Minibinder variants against cyclic pyranopterin monophosphate synthase

The target is bacterial cyclic pyranopterin monophosphate synthase, an enzyme of molybdenum cofactor biosynthesis. The site is a helix bearing both hydrophobic and basic side chains, together with a neighboring strand and nearby loops.

Target sequence: MKMVDVGDKPKTERVAVATARLRMLPATRERILAGQVEKGDVLAAARIAGIMAAKRTPDFVPLCHPIALAGVDVTLTPVDEGLEVRVRVKTVDRTGVEMEALTAACAAALTVYDMCKSVDRGMVIEAVQLDHKSGGRSGTWEREAP

Starting minibinder, 86 residues: MTNAEFFEEMAEFVGANRDSRRRLQGFGRRAYAYIQEQLKTATGRERRNLRVGLMAAELLQSPNIDEDTIDAIHDYAADANPDLRR

Binder helices 3 and 4 lie against target A44, A45, I48, I51 and M52, and the loop between them reaches the target strand at A70 and G71. Every structure and binding effect here, however plausible, is computed rather than measured. Each variant is made from the incumbent, the best design so far, and compared with it.

1. A72V enlarges a helix 4 alanine that only grazes target R47, I48 and I51. The variant is a poorer predicted binder. Valine rests against all three, but binder D75 loses its salt bridge to target R47, suggesting that the added bulk displaces the arginine.

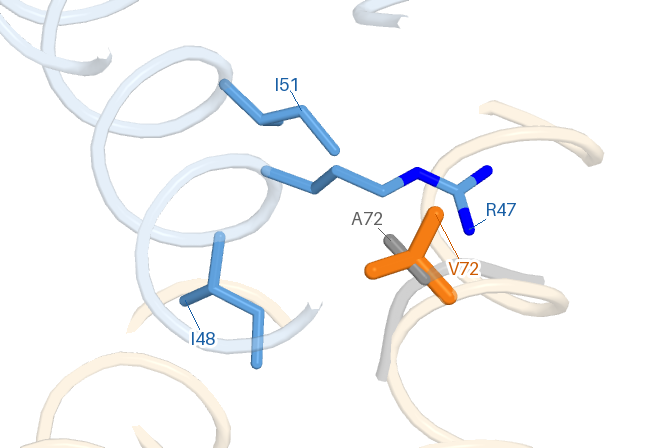
Binder A72V, with the old side chain in gray, the new one in orange, and target R47, I48 and I51 in blue. Here and below, any dashes link polar atoms that lie close in one sampled model; a bond that most other predictions lack is treated as absent in the text.

2. D66N neutralizes a binder loop aspartate that pairs with target K55 and lies against A70 and G71. The mutation is predicted to destabilize the complex. Asparagine keeps only the A70 contact, although binder A72 now meets target R47. The two side chains are similar in shape, so the carboxylate itself probably matters.

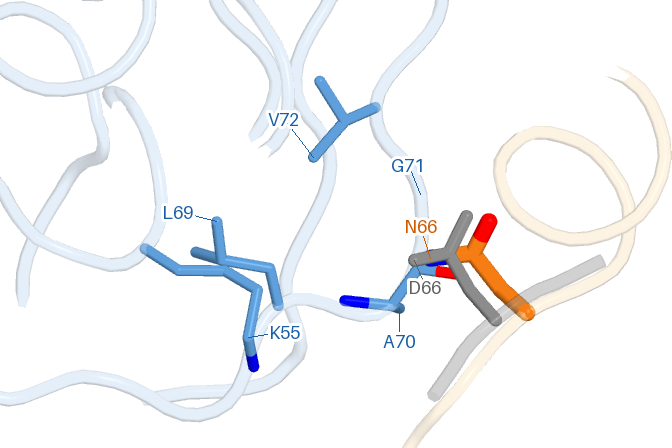
Binder D66N beside target K55, A70 and G71.

3. R48L replaces a helix 3 arginine that leans on target K39. Predicted binding is essentially unchanged, and the incumbent stays. Leucine keeps the K39 contact and also reaches target M115, so a positive charge seems dispensable here.

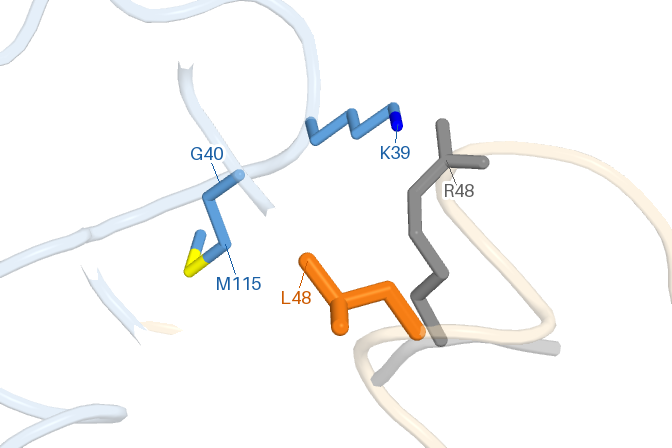
Binder R48L with target K39, G40 and M115.

4. E58S/L59Y alters neighbors on helix 3: E58 touches target M52 and forms a salt bridge with R56, while L59 sits among target I51, M52 and K55. The result is a far poorer predicted binder. No reliable bound arrangement emerges. Serine cannot form the salt bridge and tyrosine may crowd the leucine's space, but their effects cannot be separated.

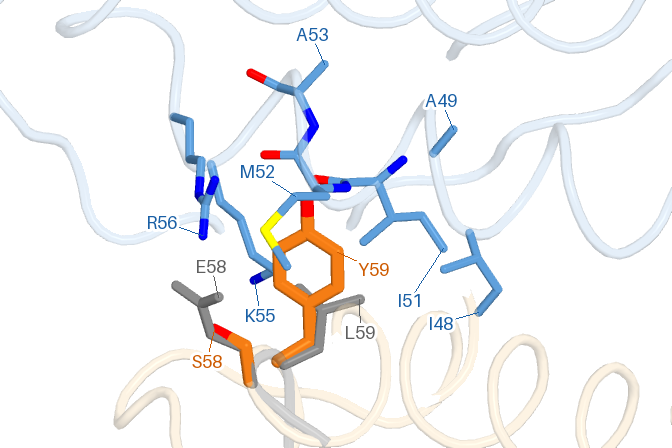
The E58S/L59Y variant laid onto the incumbent's pose, near target I51, M52, K55 and R56.

5. A56M lengthens a helix 3 residue that just brushes target I48. This is predicted to destabilize the complex. Methionine makes fuller contact with I48, but binder V52 loses target A45, perhaps because the longer side chain wedges the helices apart.

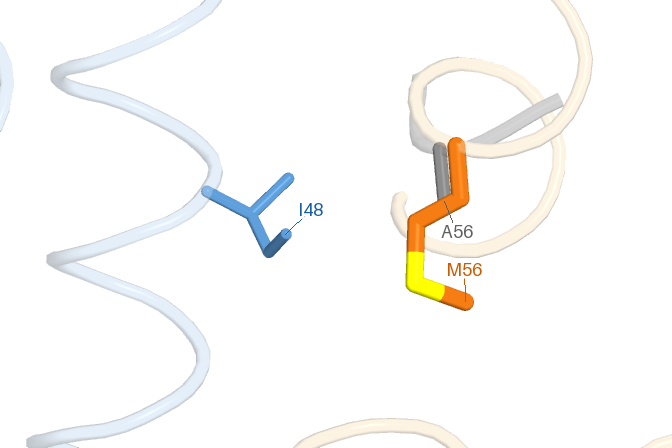
Binder A56M next to target I48.

6. D68V removes a helix 4 carboxylate that contacts target V72 and D73, close to the latter's negative charge. The variant is a poorer predicted binder, and its placement on the target is uncertain. Removing the repulsion is apparently not enough, and valine's low helix propensity may carry a cost.

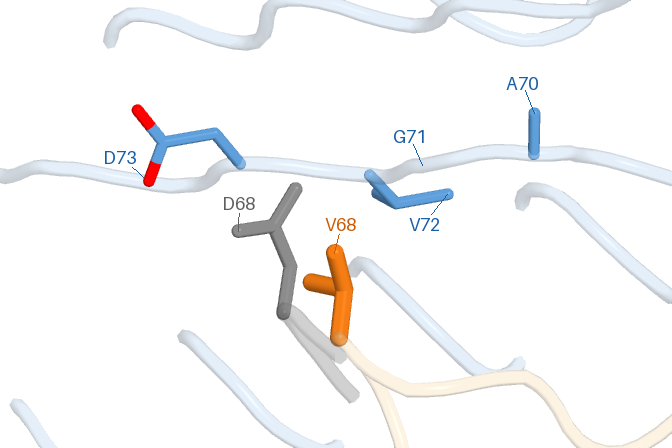
Binder D68V by the target strand from A70 to D73.

7. D79A trims a helix 4 aspartate lying near another acid, target D41. The mutation is predicted to stabilize the complex and is carried forward. Alanine settles against D41, while binder A72 gains contact with target R47 and binder D66 loses target A70. The likely benefit is relief of charge repulsion by a residue well suited to a helix.

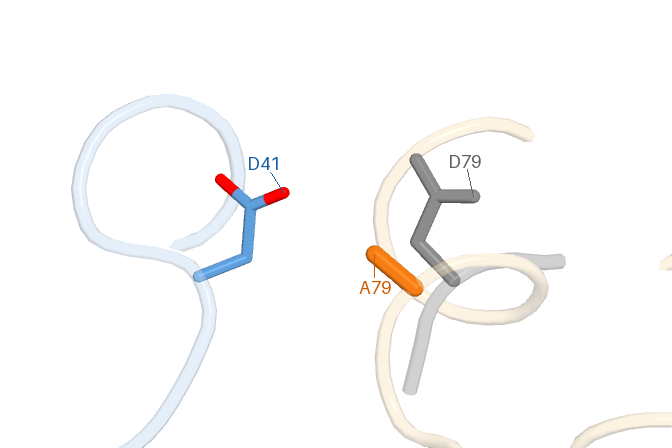
Binder D79A opposite target D41.

8. E58Y puts an aromatic ring in place of the glutamate that touches target M52 and pairs with R56. A poorer predicted binder results. Tyrosine retains M52 but gives up the salt bridge. That loss appears to outweigh contacts regained elsewhere, between binder D66 and target K55 and A70, and between binder D68 and target V72.

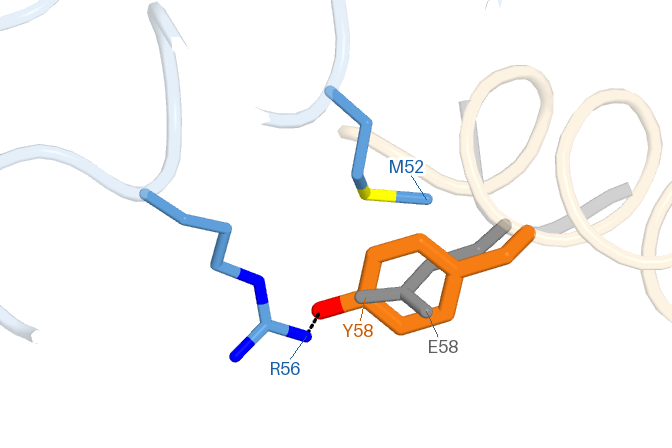
Binder E58Y with target M52 and R56.

9. D68M/A72Q changes the aspartate beside target D73 and the alanine against target R47. Together the mutations are predicted to destabilize the complex severely, and no dependable binding geometry is found. Crowding at position 72 would agree with A72V, but methionine may contribute too.

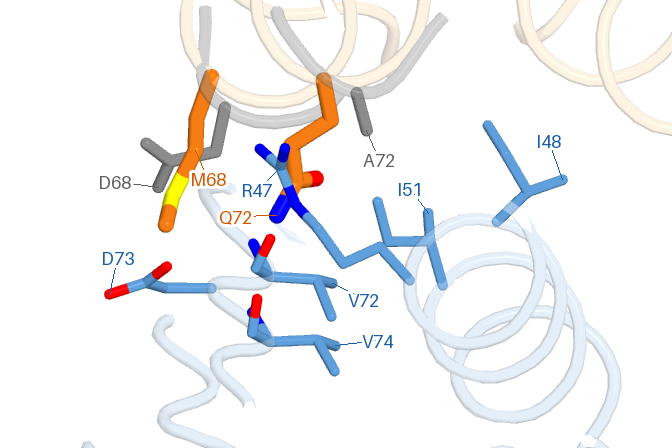
The D68M/A72Q variant superimposed on the incumbent's pose, with target R47, I51, V72 and D73.

10. L59D/A72Y replaces the leucine nestled among target I51, M52 and K55, along with the alanine facing R47. This variant is a much poorer predicted binder. It cannot be placed on the target with confidence. Burying a carboxylate among hydrophobic residues and forcing a ring into a narrow gap are both plausible causes.

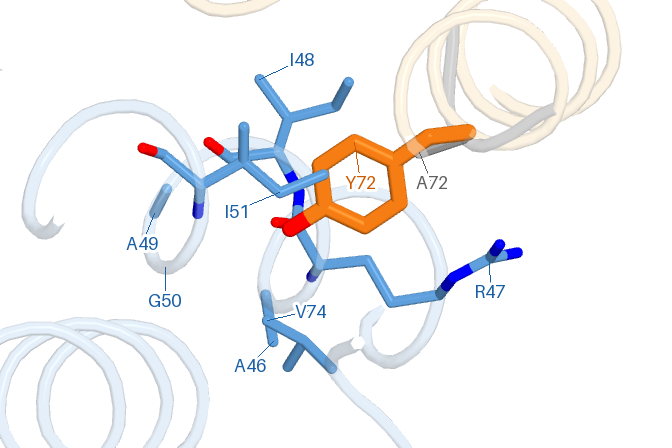
A72Y, with the variant laid onto the incumbent's pose, near target R47, I48 and I51.

11. F27Y/D68Y combines a helix 2 position that has no persistent target contact with the aspartate next to target D73. The pair makes a better predicted binder, which becomes the incumbent. Y27 still makes no lasting contact, whereas Y68 lies across target V72 and D73, and binder D66 gains a hydrogen bond to the V72 backbone. A broad, uncharged ring may cover the strand in a way valine cannot, though neither mutation is tested alone.

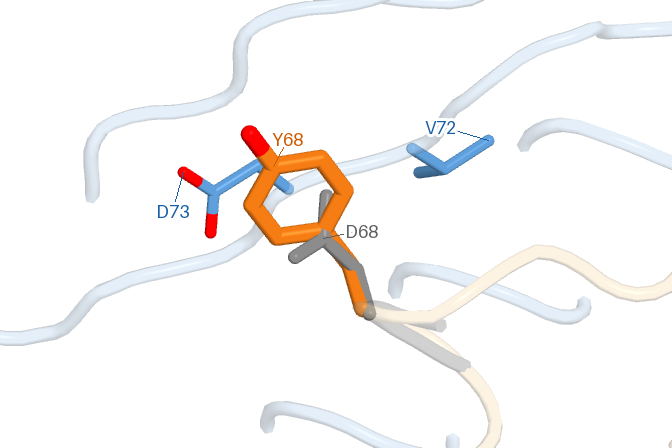
Binder D68Y alongside target V72 and D73.

12. D66P substitutes the loop residue that now touches target G71 and hydrogen bonds to the V72 backbone. Proline is predicted to destabilize the complex greatly, leaving no trustworthy bound structure. It lacks both the carboxylate and a backbone NH, and its rigid ring may distort the loop.

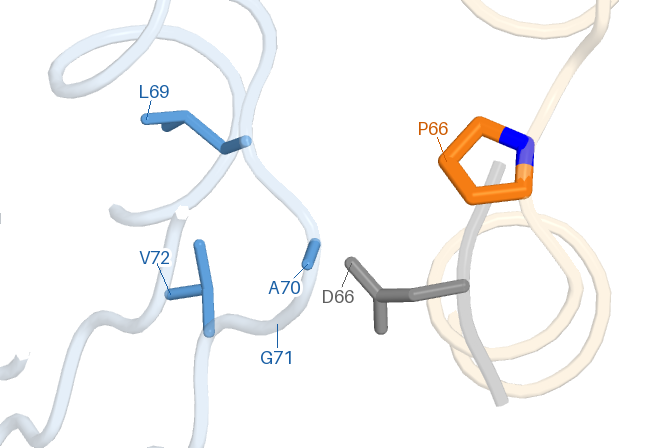
Binder D66P near target L69, A70, G71 and V72.

13. R48Y exchanges the arginine resting on target K39 for an aromatic residue. The variant is a better predicted binder and takes over as incumbent. Tyrosine lies against target M115. Leucine also reaches M115, without benefit, so the gain may depend on the ring or its hydroxyl. Aromatic rings often pair well with methionine.

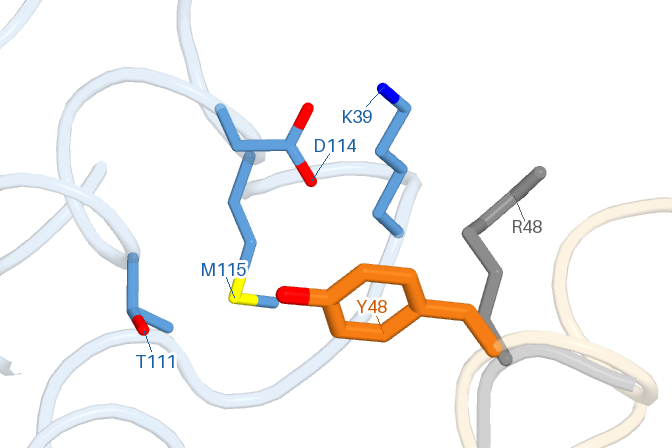
Binder R48Y among target K39, T111, D114 and M115.

14. E58L/Y68V replaces the glutamate at target M52 and R56 and the tyrosine over target V72 and D73. The combination is predicted to destabilize the complex strongly. Leucine still touches M52 and valine still meets V72 and D73, but the R56 salt bridge is gone and binder D66 loses target G71. Given E58Y and D68V, both mutations could be costly.

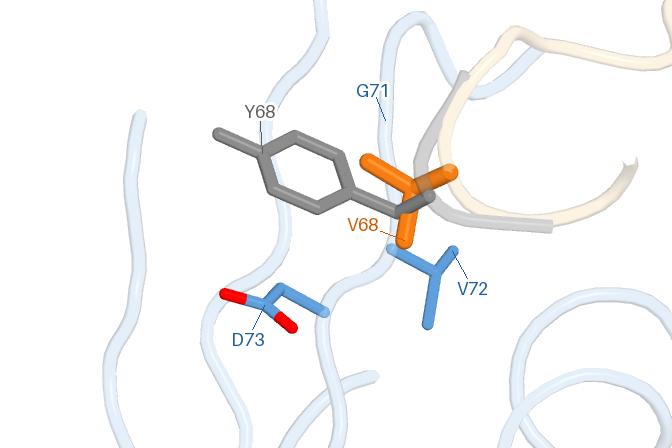
Binder Y68V with target G71, V72 and D73.

15. P82R changes a helix 4 proline that has no consistent contact with the target. It is predicted to stabilize the complex and joins the incumbent. Arginine makes no lasting contact either, but binder R86 gains a hydrogen bond to the backbone of target G35, and binder L59 reaches target I48. The effect looks indirect: removing proline may let the end of the helix reposition the tail.

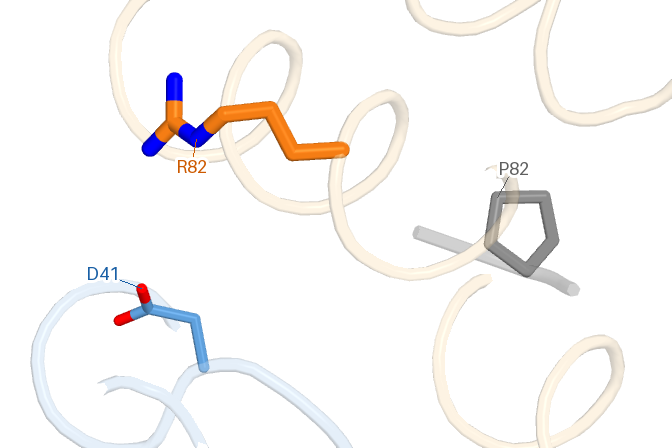
P82R, with the previous binder laid onto the new pose and target D41 shown.

16. Y68F/A78R removes the hydroxyl from the ring over target V72 and D73, and alters a helix 4 alanine with no regular target partner. Predicted binding stays about level, so neither mutation is kept. Phenylalanine preserves both contacts and R78 forms no persistent ones, suggesting that the ring matters more than the hydroxyl at position 68.

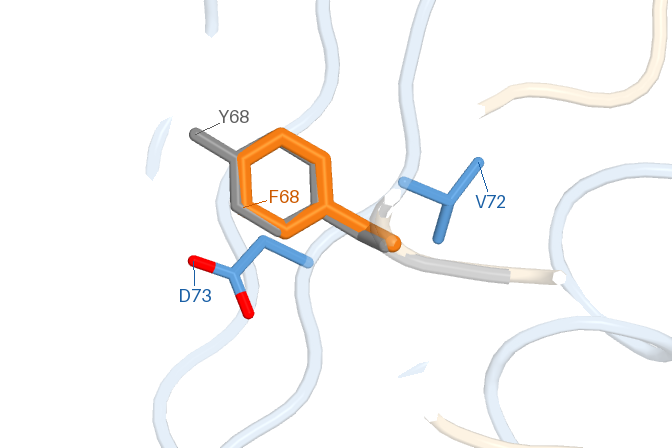
Binder Y68F beside target V72 and D73.

17. A72R puts a long, basic side chain where alanine meets target R47. The variant is a far poorer predicted binder. The new arginine contacts target R47 and I51, bringing like charges together. Binder D75 loses its R47 salt bridge, and binder L59 loses target I48. Repulsion and crowding probably outweigh the contacts gained by binder R45 with target K39, and by binder Y48 with target M115 and, through a hydrogen bond, D114.

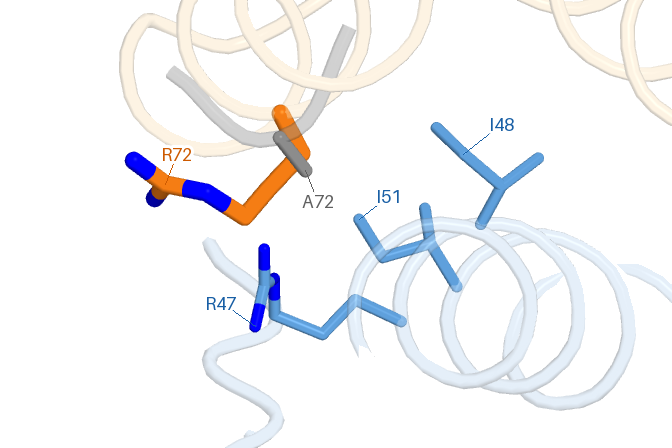
Binder A72R facing target R47, I48 and I51.

The best design overall is variant 15, carrying F27Y/R48Y/D68Y/D79A/P82R. It is a far better predicted binder than the starting design, and its interface is modelled with confidence.

Final sequence: MTNAEFFEEMAEFVGANRDSRRRLQGYGRRAYAYIQEQLKTATGRERYNLRVGLMAAELLQSPNIDEYTIDAIHDYAAAANRDLRR

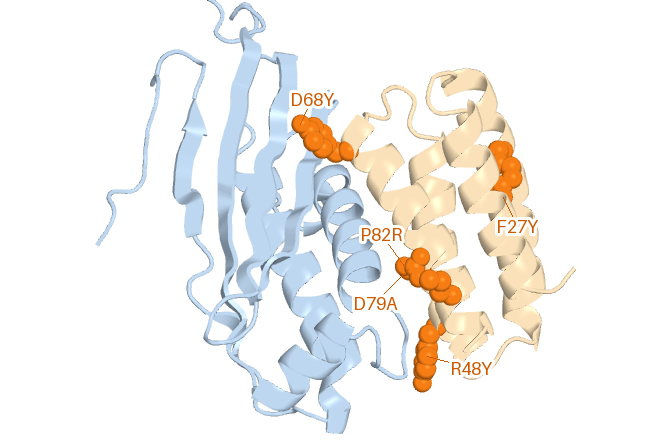
The whole final complex, with the target in pale blue, the binder in pale orange, and side chains that differ from the start as orange spheres.

Against this target, the predictions favor a closely fitted hydrophobic center. Binder V52, M55, L59, T69 and Y76 cover target A44, A45, I48, I51 and M52, with alanine preferred at binder positions 56 and 72. Around that center they favor acids where there is a partner: binder E58 for target R56, binder D75 for target R47, and binder D66 against the target strand at A70 to V72.

Opposite the target's own acids, uncharged residues are preferred, but shape counts: alanine at binder 79 by target D41, and an aromatic ring at binder 68 by target V72 and D73. Tyrosine is favored at binder 48, where it touches target M115 in some models and K39 in the final one. Arginine is preferred to proline at binder 82, apparently for indirect reasons.

The predictions argue against added bulk at binder 56 or 72, valine at 68, asparagine or proline at 66, and giving up the E58 salt bridge. Keeping L59 also looks prudent, although its replacements appear only in double mutants. Extra contact tends not to help when it costs an existing salt bridge or disturbs the packing nearby.